Designing a minibinder against a MerR family regulator

The target is a DNA-binding transcriptional regulator of the MerR family, or possibly one domain of it.

Target sequence: MRIGELAQRTGVSVRSLRYYEETGLLTPVRRPSGYREYREDDIRTVRAIRVMLAAGLGTGTIAELLPCMVDDGQVLAAACSGLLPDLNRERERINDAVAELLAARDVLDSIIDATAPTSGNGADACRASSW

The starting binder, 75 residues long: MRTAIRELPLRMKQGMPQDEAEFRIMVILADGGQSEEAAERAKEAIRRAYADPSITPQQLYDEIMAIVREDEANQ

Predicted structure:
Amino acid sequence: MRIGELAQRTGVSVRSLRYYEETGLLTPVRRPSGYREYREDDIRTVRAIRVMLAAGLGTGTIAELLPCMVDDGQVLAAACSGLLPDLNRERERINDAVAELLAARDVLDSIIDATAPTSGNGADACRASSW
Amino acid sequence: MRTAIRELPLRMKQGMPQDEAEFRIMVILADGGQSEEAAERAKEAIRRAYADPSITPQQLYDEIMAIVREDEANQ
């Protein structure tokens, strides 16, 4: 298939597919006419790249994972066990970011609790606001 | 797209290599429908942020979002 069909079937822009090619993540079949042609397996490759980028994996790590990918982008654990330190580092980075967001939410919750809205004790409270 | 643009400067402060950040912003903006010119401007903003540690993640996010908004106005 041509790059336009690959983009349509994966939801990834033609420009991003060219960036994937430039970085070595995606390799088209070169026709004698010079046209780029993509195989059906390239759909799975592009979808896997998209998921791994969204997970925060670096392009070097993605390039090492791609030969190990099976079905719907799942990692074949036995074939890719050498990548576990890199995957664990990314998981730890994500966990740290989540912990920071939860800490920020806890601070906001404390401020909200300390600033509790005017209680529903009073129609008079609404009248006093003159609104 | 906005979430990815917000996260990228934070990842840069956590030690993301410059070529990785440049690749990611080009992909993010391309998939978001931004022009190649806007993507190149955003890549240049990333290059400046690597060269100047005083640029904060919020400042970089704001600059990239300004580029995006200008590009949308010209489309």
């Amino acid at each position: 298939m041509r790059i336009g069909e690959l983009a349509q079937r994966t939801g990834v822009s033609v420009r991003s597919l060219r960036y994937y090619e430039e970085t070595g993540l995606l390799t088209p079949v070169r026709r004698p006419s010079g046209y780029r042609e993509y195989r059906e397996d390239d759909i799975r490759t592009v979808r896997a790249i998209r998921v791994m980028l969204a997970a925060g994996l670096g392009t070097g790590t993605i390039a090492e994972l791609l030969p190990c990918m099976v079905d719907d982008g799942q990692v074949l654990a036995a074939a890719c066990s050498g990548l576990l330190p890199d995957l664990n580092r990314e998981r730890e980075r994500i966990n740290d970011a989540v912990a920071e967001l939860l800490a920020a939410r806890d601070v906001l919750d404390s401020i909200i609790d300390a600033t509790a809205p005017t209680s529903g004790n009073g129609a008079d409270a609404c009248r006093a606001s003159s609104w | 797209m906005r979430t990815a643009i917000r996260e990228l400067p934070l990842r840069m402060k956590q030690g993301m290599p410059q070529d990785e950040a440049e690749f990611r912003i080009m992909v993010i903006l391309a998939d978001g429908g931004q022009s190649e010119e806007a993507a190149e401007r955003a890549k240049e903003a990333i290059r400046r942020a690597y060269a100047d540690p005083s640029i904060t993640p919020q400042q970089l996010y704001d600059e990239i979002m300004a580029i995006v908004r200008e590009d949308e106005a010209n489309q």

The target's site includes a mostly helical stretch bearing Ser13, Arg15, Ser16, Tyr19 and Tyr20, a segment from Leu53 to Thr59 that runs through a loop, and a helix bearing Arg93 and Ala97. All structures and binding changes here come from computer prediction, not measurement. Each round alters the parent sequence, meaning the best design so far. Substitutions are always in the binder.

Round 1 puts aspartate in place of Glu20, which contacts the target's Gly58 and Thr59, and leucine in place of Met26, which lies against the target's Tyr19. Once these are introduced, the predicted interaction strengthens, and both are kept. Asp20 still hydrogen bonds to Thr59 and Leu26 still meets Tyr19. Shorter side chains may do the same jobs with less flexibility to lose.

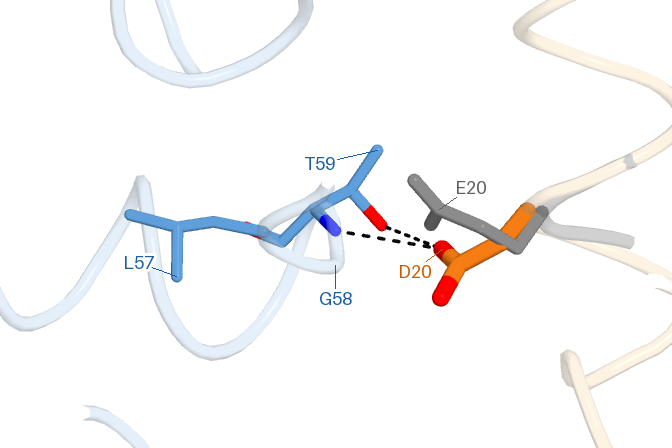
Aspartate in place of Glu20 near the target's Leu57, Gly58 and Thr59, with the old side chain gray, the new one orange and target residues blue. Here and below, any dashes link polar atoms that lie close in one sampled model; the discussion ignores those that don't recur across predictions.

Round 2 tries leucine in place of Arg11, serine in place of Phe23 and lysine in place of Arg24. The arginines hydrogen bond to the target's backbone, at Gly56 and at Leu53 and Leu57 respectively, while Phe23 nestles among the target's Tyr19, Tyr20, Thr23, Leu53 and Thr59. The predicted affinity trails far behind the parent's. No reliable bound arrangement emerges. Losing the ring from that largely hydrophobic patch is a plausible cause, though not an isolated one.

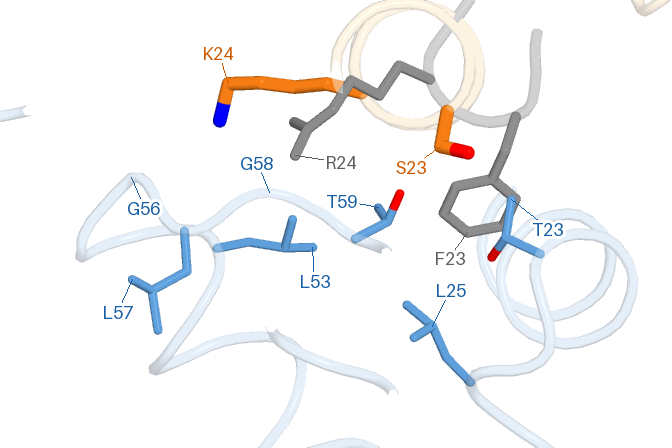
Serine in place of Phe23 and lysine in place of Arg24, with the target's Thr23, Leu53 and Leu57.

Round 3 brings glutamate in place of both Leu29 and Gln34, and aspartate in place of Glu36. All three old residues meet the target's Arg15: Leu29 faintly, Gln34 by a backbone hydrogen bond, Glu36 by packing. The set seems to diminish predicted affinity. Yet Glu34 keeps the bond, Asp36 adds a salt bridge to Arg15, and the binder's Glu7 gains one to the target's Arg93. Position 29 loses only a faint touch, so the contacts do not explain the decline.

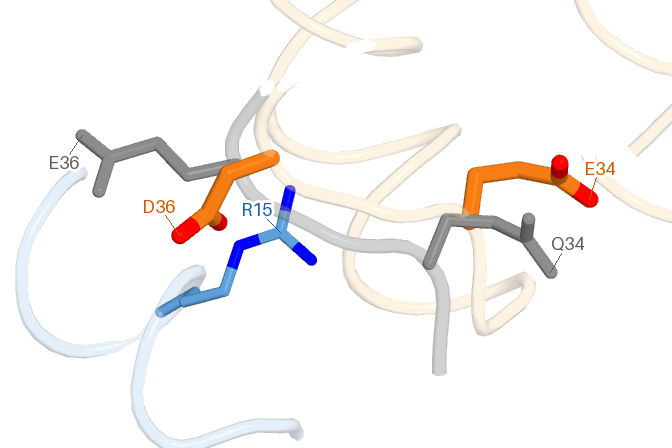
Aspartate in place of Glu36 and glutamate in place of Gln34, beside the target's Arg15.

Round 4 puts tyrosine in place of Phe23, Leu26 and Asp31. The first two share the target's Tyr19, and Asp31 hydrogen bonds to the target's Ser13 and Ser16. As modeled, the combination appears to impair binding severely. The binder's placement becomes uncertain, perhaps because the added bulk crowds the helix face and the serines lose their carboxylate partner.

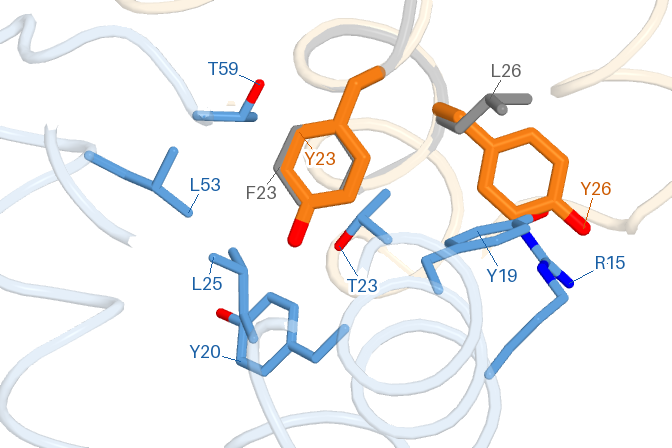
Tyrosine in place of Phe23 and Leu26, overlaid on the earlier design's pose, near the target's Tyr19, Tyr20 and Leu53.

Round 5 has serine in place of Arg24, which bonds to the target's backbone at Leu53 and Leu57, with leucine in place of Gln34 and lysine in place of Glu36, both neighbors of the target's Arg15. This variant may well bind far less tightly than the parent, according to the prediction. It finds no convincing position on the target. Serine is probably too short to reach that backbone, and lysine may repel Arg15.

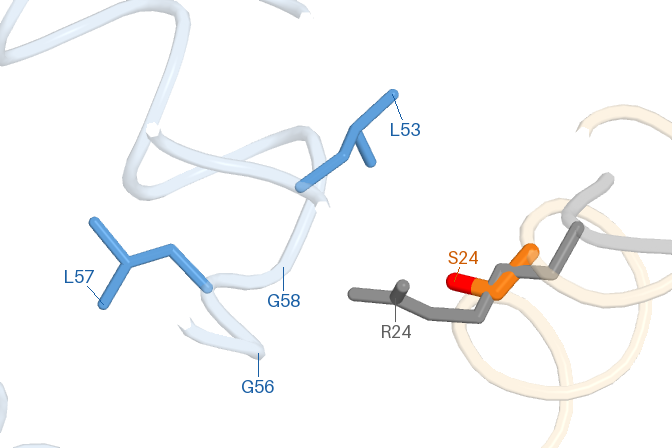
Serine in place of Arg24, with the target's Leu53, Gly56 and Leu57.

Round 6 introduces histidine in place of Gln14, which grazes the target's Arg93, plus leucine in place of Ala30 and tyrosine in place of Glu36, which both rest against the target's Arg15. The computed verdict is strongly detrimental. With no trustworthy complex to inspect, one can only infer that there is little room for larger side chains around Arg15.

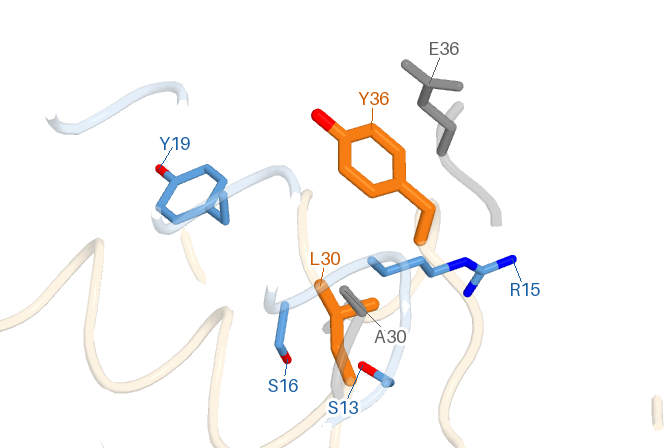
Leucine in place of Ala30 and tyrosine in place of Glu36, near the target's Arg15 and Tyr19.

Round 7 changes the first helix: arginine in place of Glu7, phenylalanine in place of Arg11 and leucine in place of Gln14. Glu7 has no lasting contact, Arg11 touches and hydrogen bonds to the target's Gly56, and Gln14 skims the target's Arg93. With these introduced, the modeled interaction strengthens, giving a new parent sequence. Arg7 brushes the target's Ala54, Phe11 covers Gly56 and Leu14 reaches the target's Ala97. The binder's Arg24 also settles against the target's Leu53. Added nonpolar contact may outweigh the lost hydrogen bond, since glycine leaves backbone exposed for a ring to lie on.

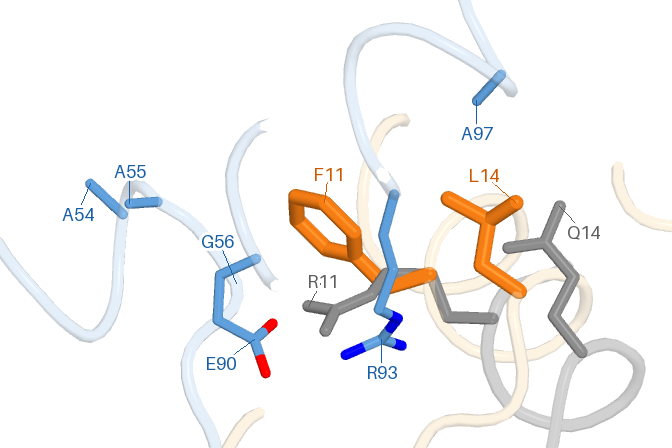
Phenylalanine in place of Arg11 and leucine in place of Gln14, with the target's Gly56, Arg93 and Ala97.

Round 8 tries phenylalanine in place of Leu10 and histidine in place of Ala49, neither in steady contact, and glutamine in place of Arg24, which packs against the target's Leu53 and bonds to its backbone. The predicted affinity exceeds the parent's, so all three carry forward. Gln24 preserves both contacts, His49 makes none, and Phe10 meets the target's Ala97 as Leu14 lets go. The binder's Asp31 picks up the target's Val12, while Asp20 loses its side-chain bond to the target's Thr59. The new ring's reach may help, but the credit cannot be divided.

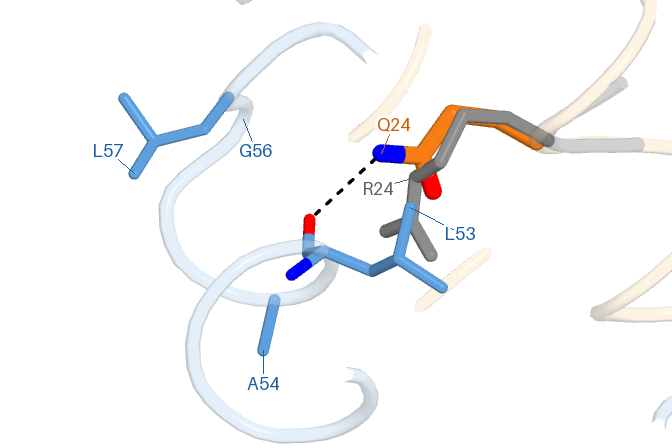
Glutamine in place of Arg24, with the target's Leu53, Ala54 and Gly56.

Round 9 puts glutamate in place of Arg2 and Arg69, and valine in place of Lys43, none of which steadily touches the target. These seem to leave predicted affinity intact, and the parent stays. The new residues make no lasting contact either, which probably explains why even charge reversals matter little.

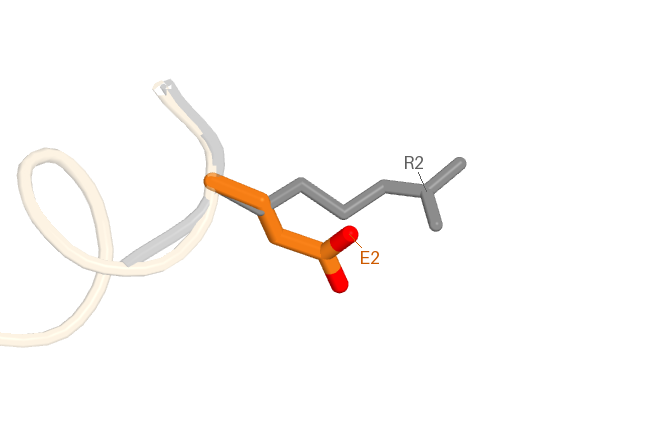
Glutamate in place of Arg2, with no target residue near enough to draw.

Round 10 models glutamate in place of Gln18, which has no regular partner, and histidine in place of Gln34, which bonds to the target's Arg15. Predicted binding appears unaffected, and neither is kept. Glu18 stays unengaged and His34 retains the bond, presumably because it involves backbone.

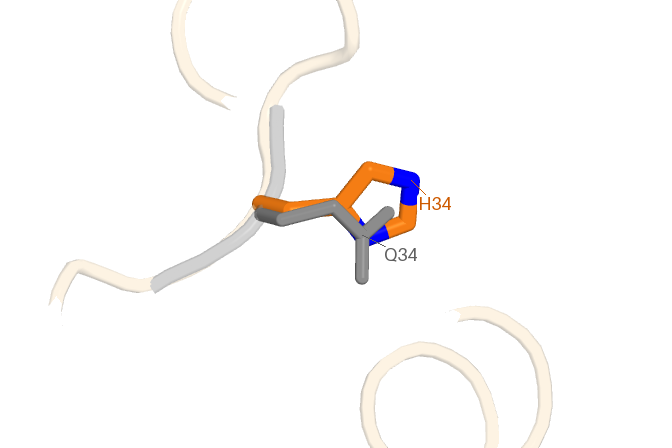
Histidine in place of Gln34, with no target residue in drawing range.

Round 11 again has histidine in place of Gln34, by the target's Arg15, now with arginine in place of the noncontacting Glu72. The variant is expected to bind about as tightly as the parent, which is retained. His34 keeps its bond and Arg72 finds no partner. The binder's Asp20 regains its side-chain bond to the target's Thr59, without evident benefit.

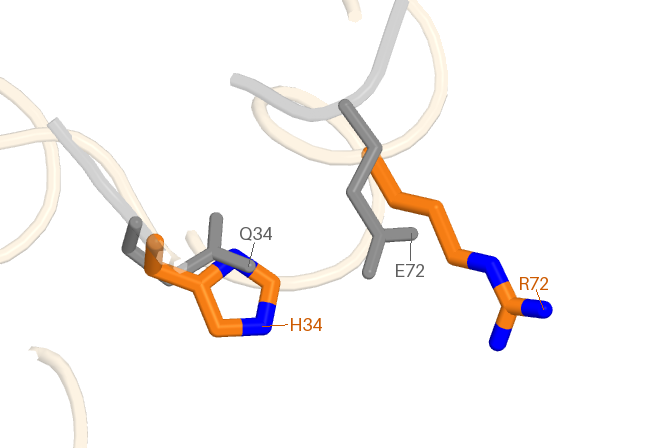
Histidine in place of Gln34 and arginine in place of Glu72, with no target residue close enough to show.

Round 12 puts proline in place of Asp19 and leucine in place of Ile64, both without steady target contacts. The computed verdict is inconsequential, so the parent stands. Neither new residue engages the target, though Asp20 again recovers its bond. Proline is probably tolerated because it sits near the start of its helix.

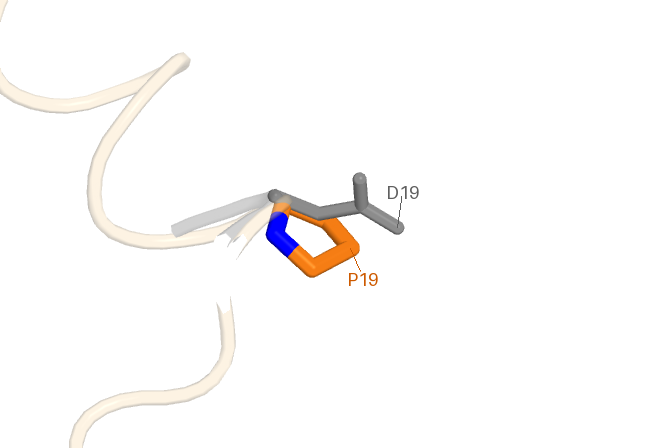
Proline in place of Asp19, with no target residue nearby to draw.

Round 13 combines proline in place of Asp19, histidine in place of Gln34 and valine in place of Lys43. Only Gln34 has a regular partner, the target's Arg15. Once they are introduced, the predicted interaction persists essentially unaltered. So do their contacts, and the parent remains.

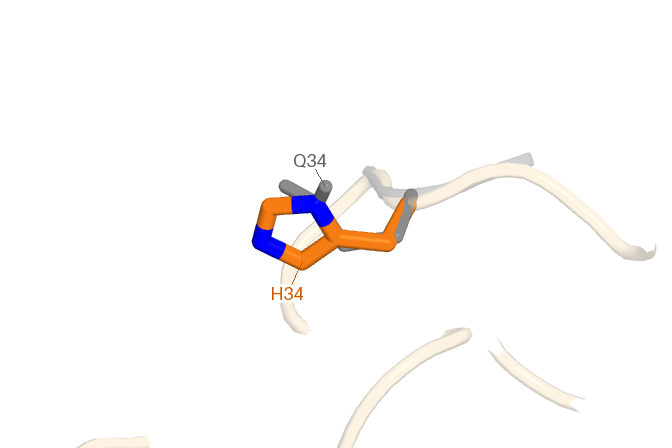
Histidine in place of Gln34, shown without target residues as none is close enough.

Round 14 tries isoleucine in place of Phe11, tyrosine in place of Gln24 and leucine in place of Val27. On the target, Phe11 covers Ala55 and Gly56, Gln24 holds Leu53, and Val27 packs against Tyr19 and Tyr20 with a backbone bond to Ser16. The predicted affinity falls far short of the parent's. Tyr24 and Leu27 touch more of the target, but the Ser16 bond disappears, Ile11 scarcely reaches Gly56, and the binder's Met16 leaves that glycine. The extra bulk may disturb a close fit just as Gly56 loses its cover.

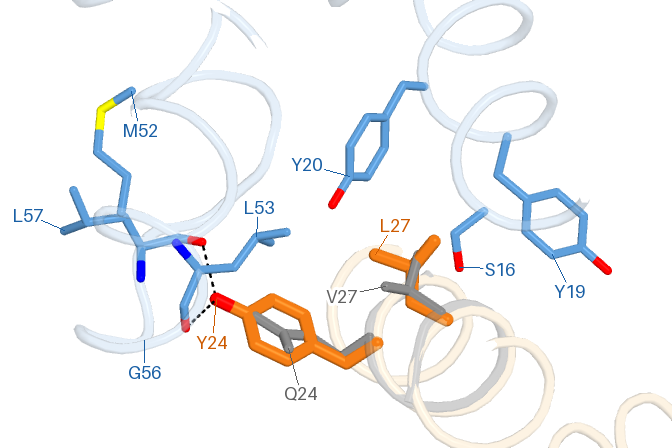
Leucine in place of Val27 and tyrosine in place of Gln24, with the target's Ser16, Tyr19, Tyr20 and Leu53.

Round 15 puts glutamate in place of Ala30 and Gln34, and tryptophan in place of Glu36, all contacts of the target's Arg15. This seems to diminish predicted affinity sharply. Glu30 still meets Arg15, but Trp36 hardly does and Glu34 disengages. The binder's Val27 also loses the target's Ser16 and Tyr19, suggesting that larger residues push this end of the helix away.

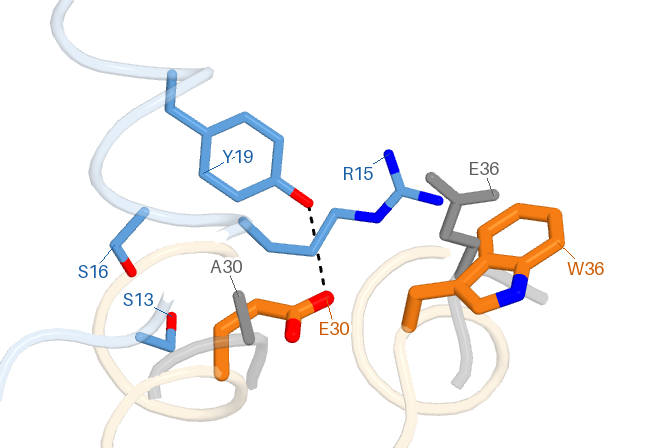
Glutamate in place of Ala30 and tryptophan in place of Glu36, near the target's Arg15, Ser16 and Tyr19.

Round 16 models aspartate in place of Phe11, isoleucine in place of Leu14 and glutamate in place of Gln24. On the target, these old residues respectively cover Ala55 and Gly56, graze Arg93, Ile94 and Ala97, and hold Leu53. Predicted binding appears badly impaired. No dependable docking results. Carboxylates are costly to bury and cannot donate hydrogen bonds to backbone carbonyls, which may matter at both 11 and 24.

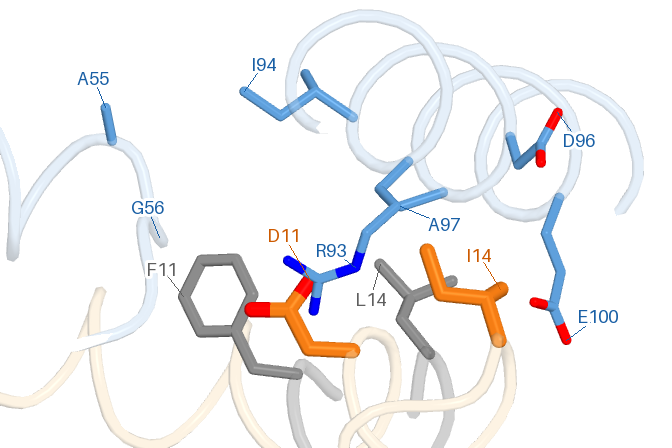
Isoleucine in place of Leu14 and aspartate in place of Phe11, with the target's Ala55, Gly56, Arg93 and Ala97.

Round 17 pairs histidine in place of Gln34, bonded to the target's Arg15, with arginine in place of the noncontacting Ala51. In the prediction, this variant may well bind as tightly as the parent, and it is not adopted. His34 keeps the bond, Arg51 adds no contact, and Asp20's extra bond returns, again to no apparent effect.

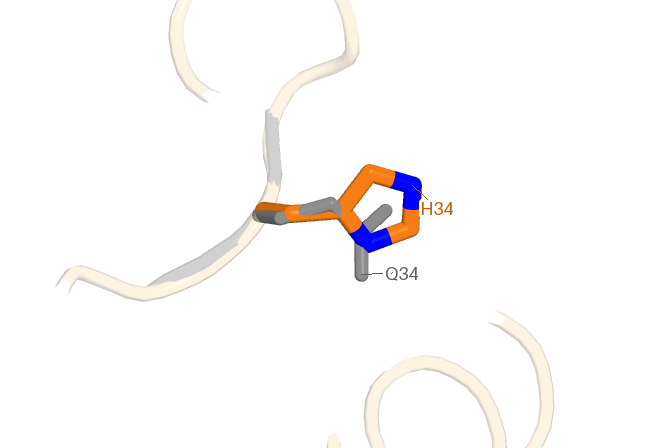
Histidine in place of Gln34, with no target residue within drawing distance.

The best design is the one from round 8, carrying the substitutions of rounds 1, 7 and 8. It is predicted to bind far better than the starting binder, with a confidently modeled interface.

Final sequence: MRTAIRRLPFFMKLGMPQDDAEFQILVILADGGQSEEAAERAKEAIRRHYADPSITPQQLYDEIMAIVREDEANQ

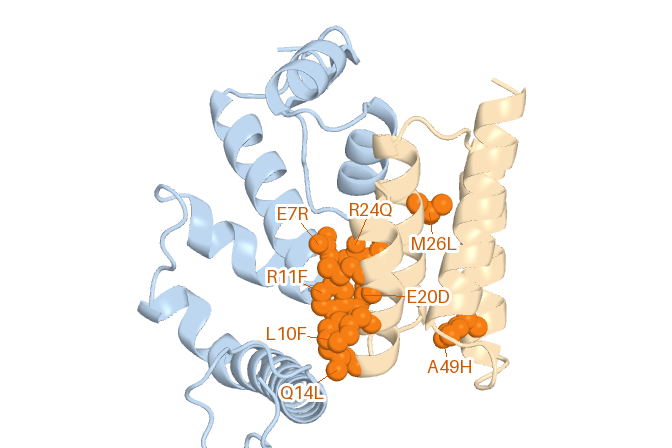
The final complex, with the target pale blue, the binder pale orange and side chains that differ from the start as orange spheres.

What does this target want? Because substitutions came in groups, individual preferences are inferences. The predictions favor a second helix with Phe23 in the patch around the target's Tyr19, Tyr20 and Leu53, supported by modest hydrophobic residues, Leu26 and Val27. Polar residues secure the edges: Asp20 at the target's Thr59, Asp31 at its Ser13 and Ser16, and at position 24 a glutamine or arginine able to bond to its Leu53 backbone. From the first helix, they favor Arg7 at the target's Ala54 and aromatic rings at 10 and 11, over its Ala97 and its Ala55 and Gly56.

Beside the target's Arg15, they favor keeping Ala30 small, retaining Glu36, and having glutamine or histidine at 34. They argue against bulk or added charge there, against enlarging the second helix's contact face, and against giving up the phenylalanine at 11 or 23. Changes only to positions clear of the target make little predicted difference.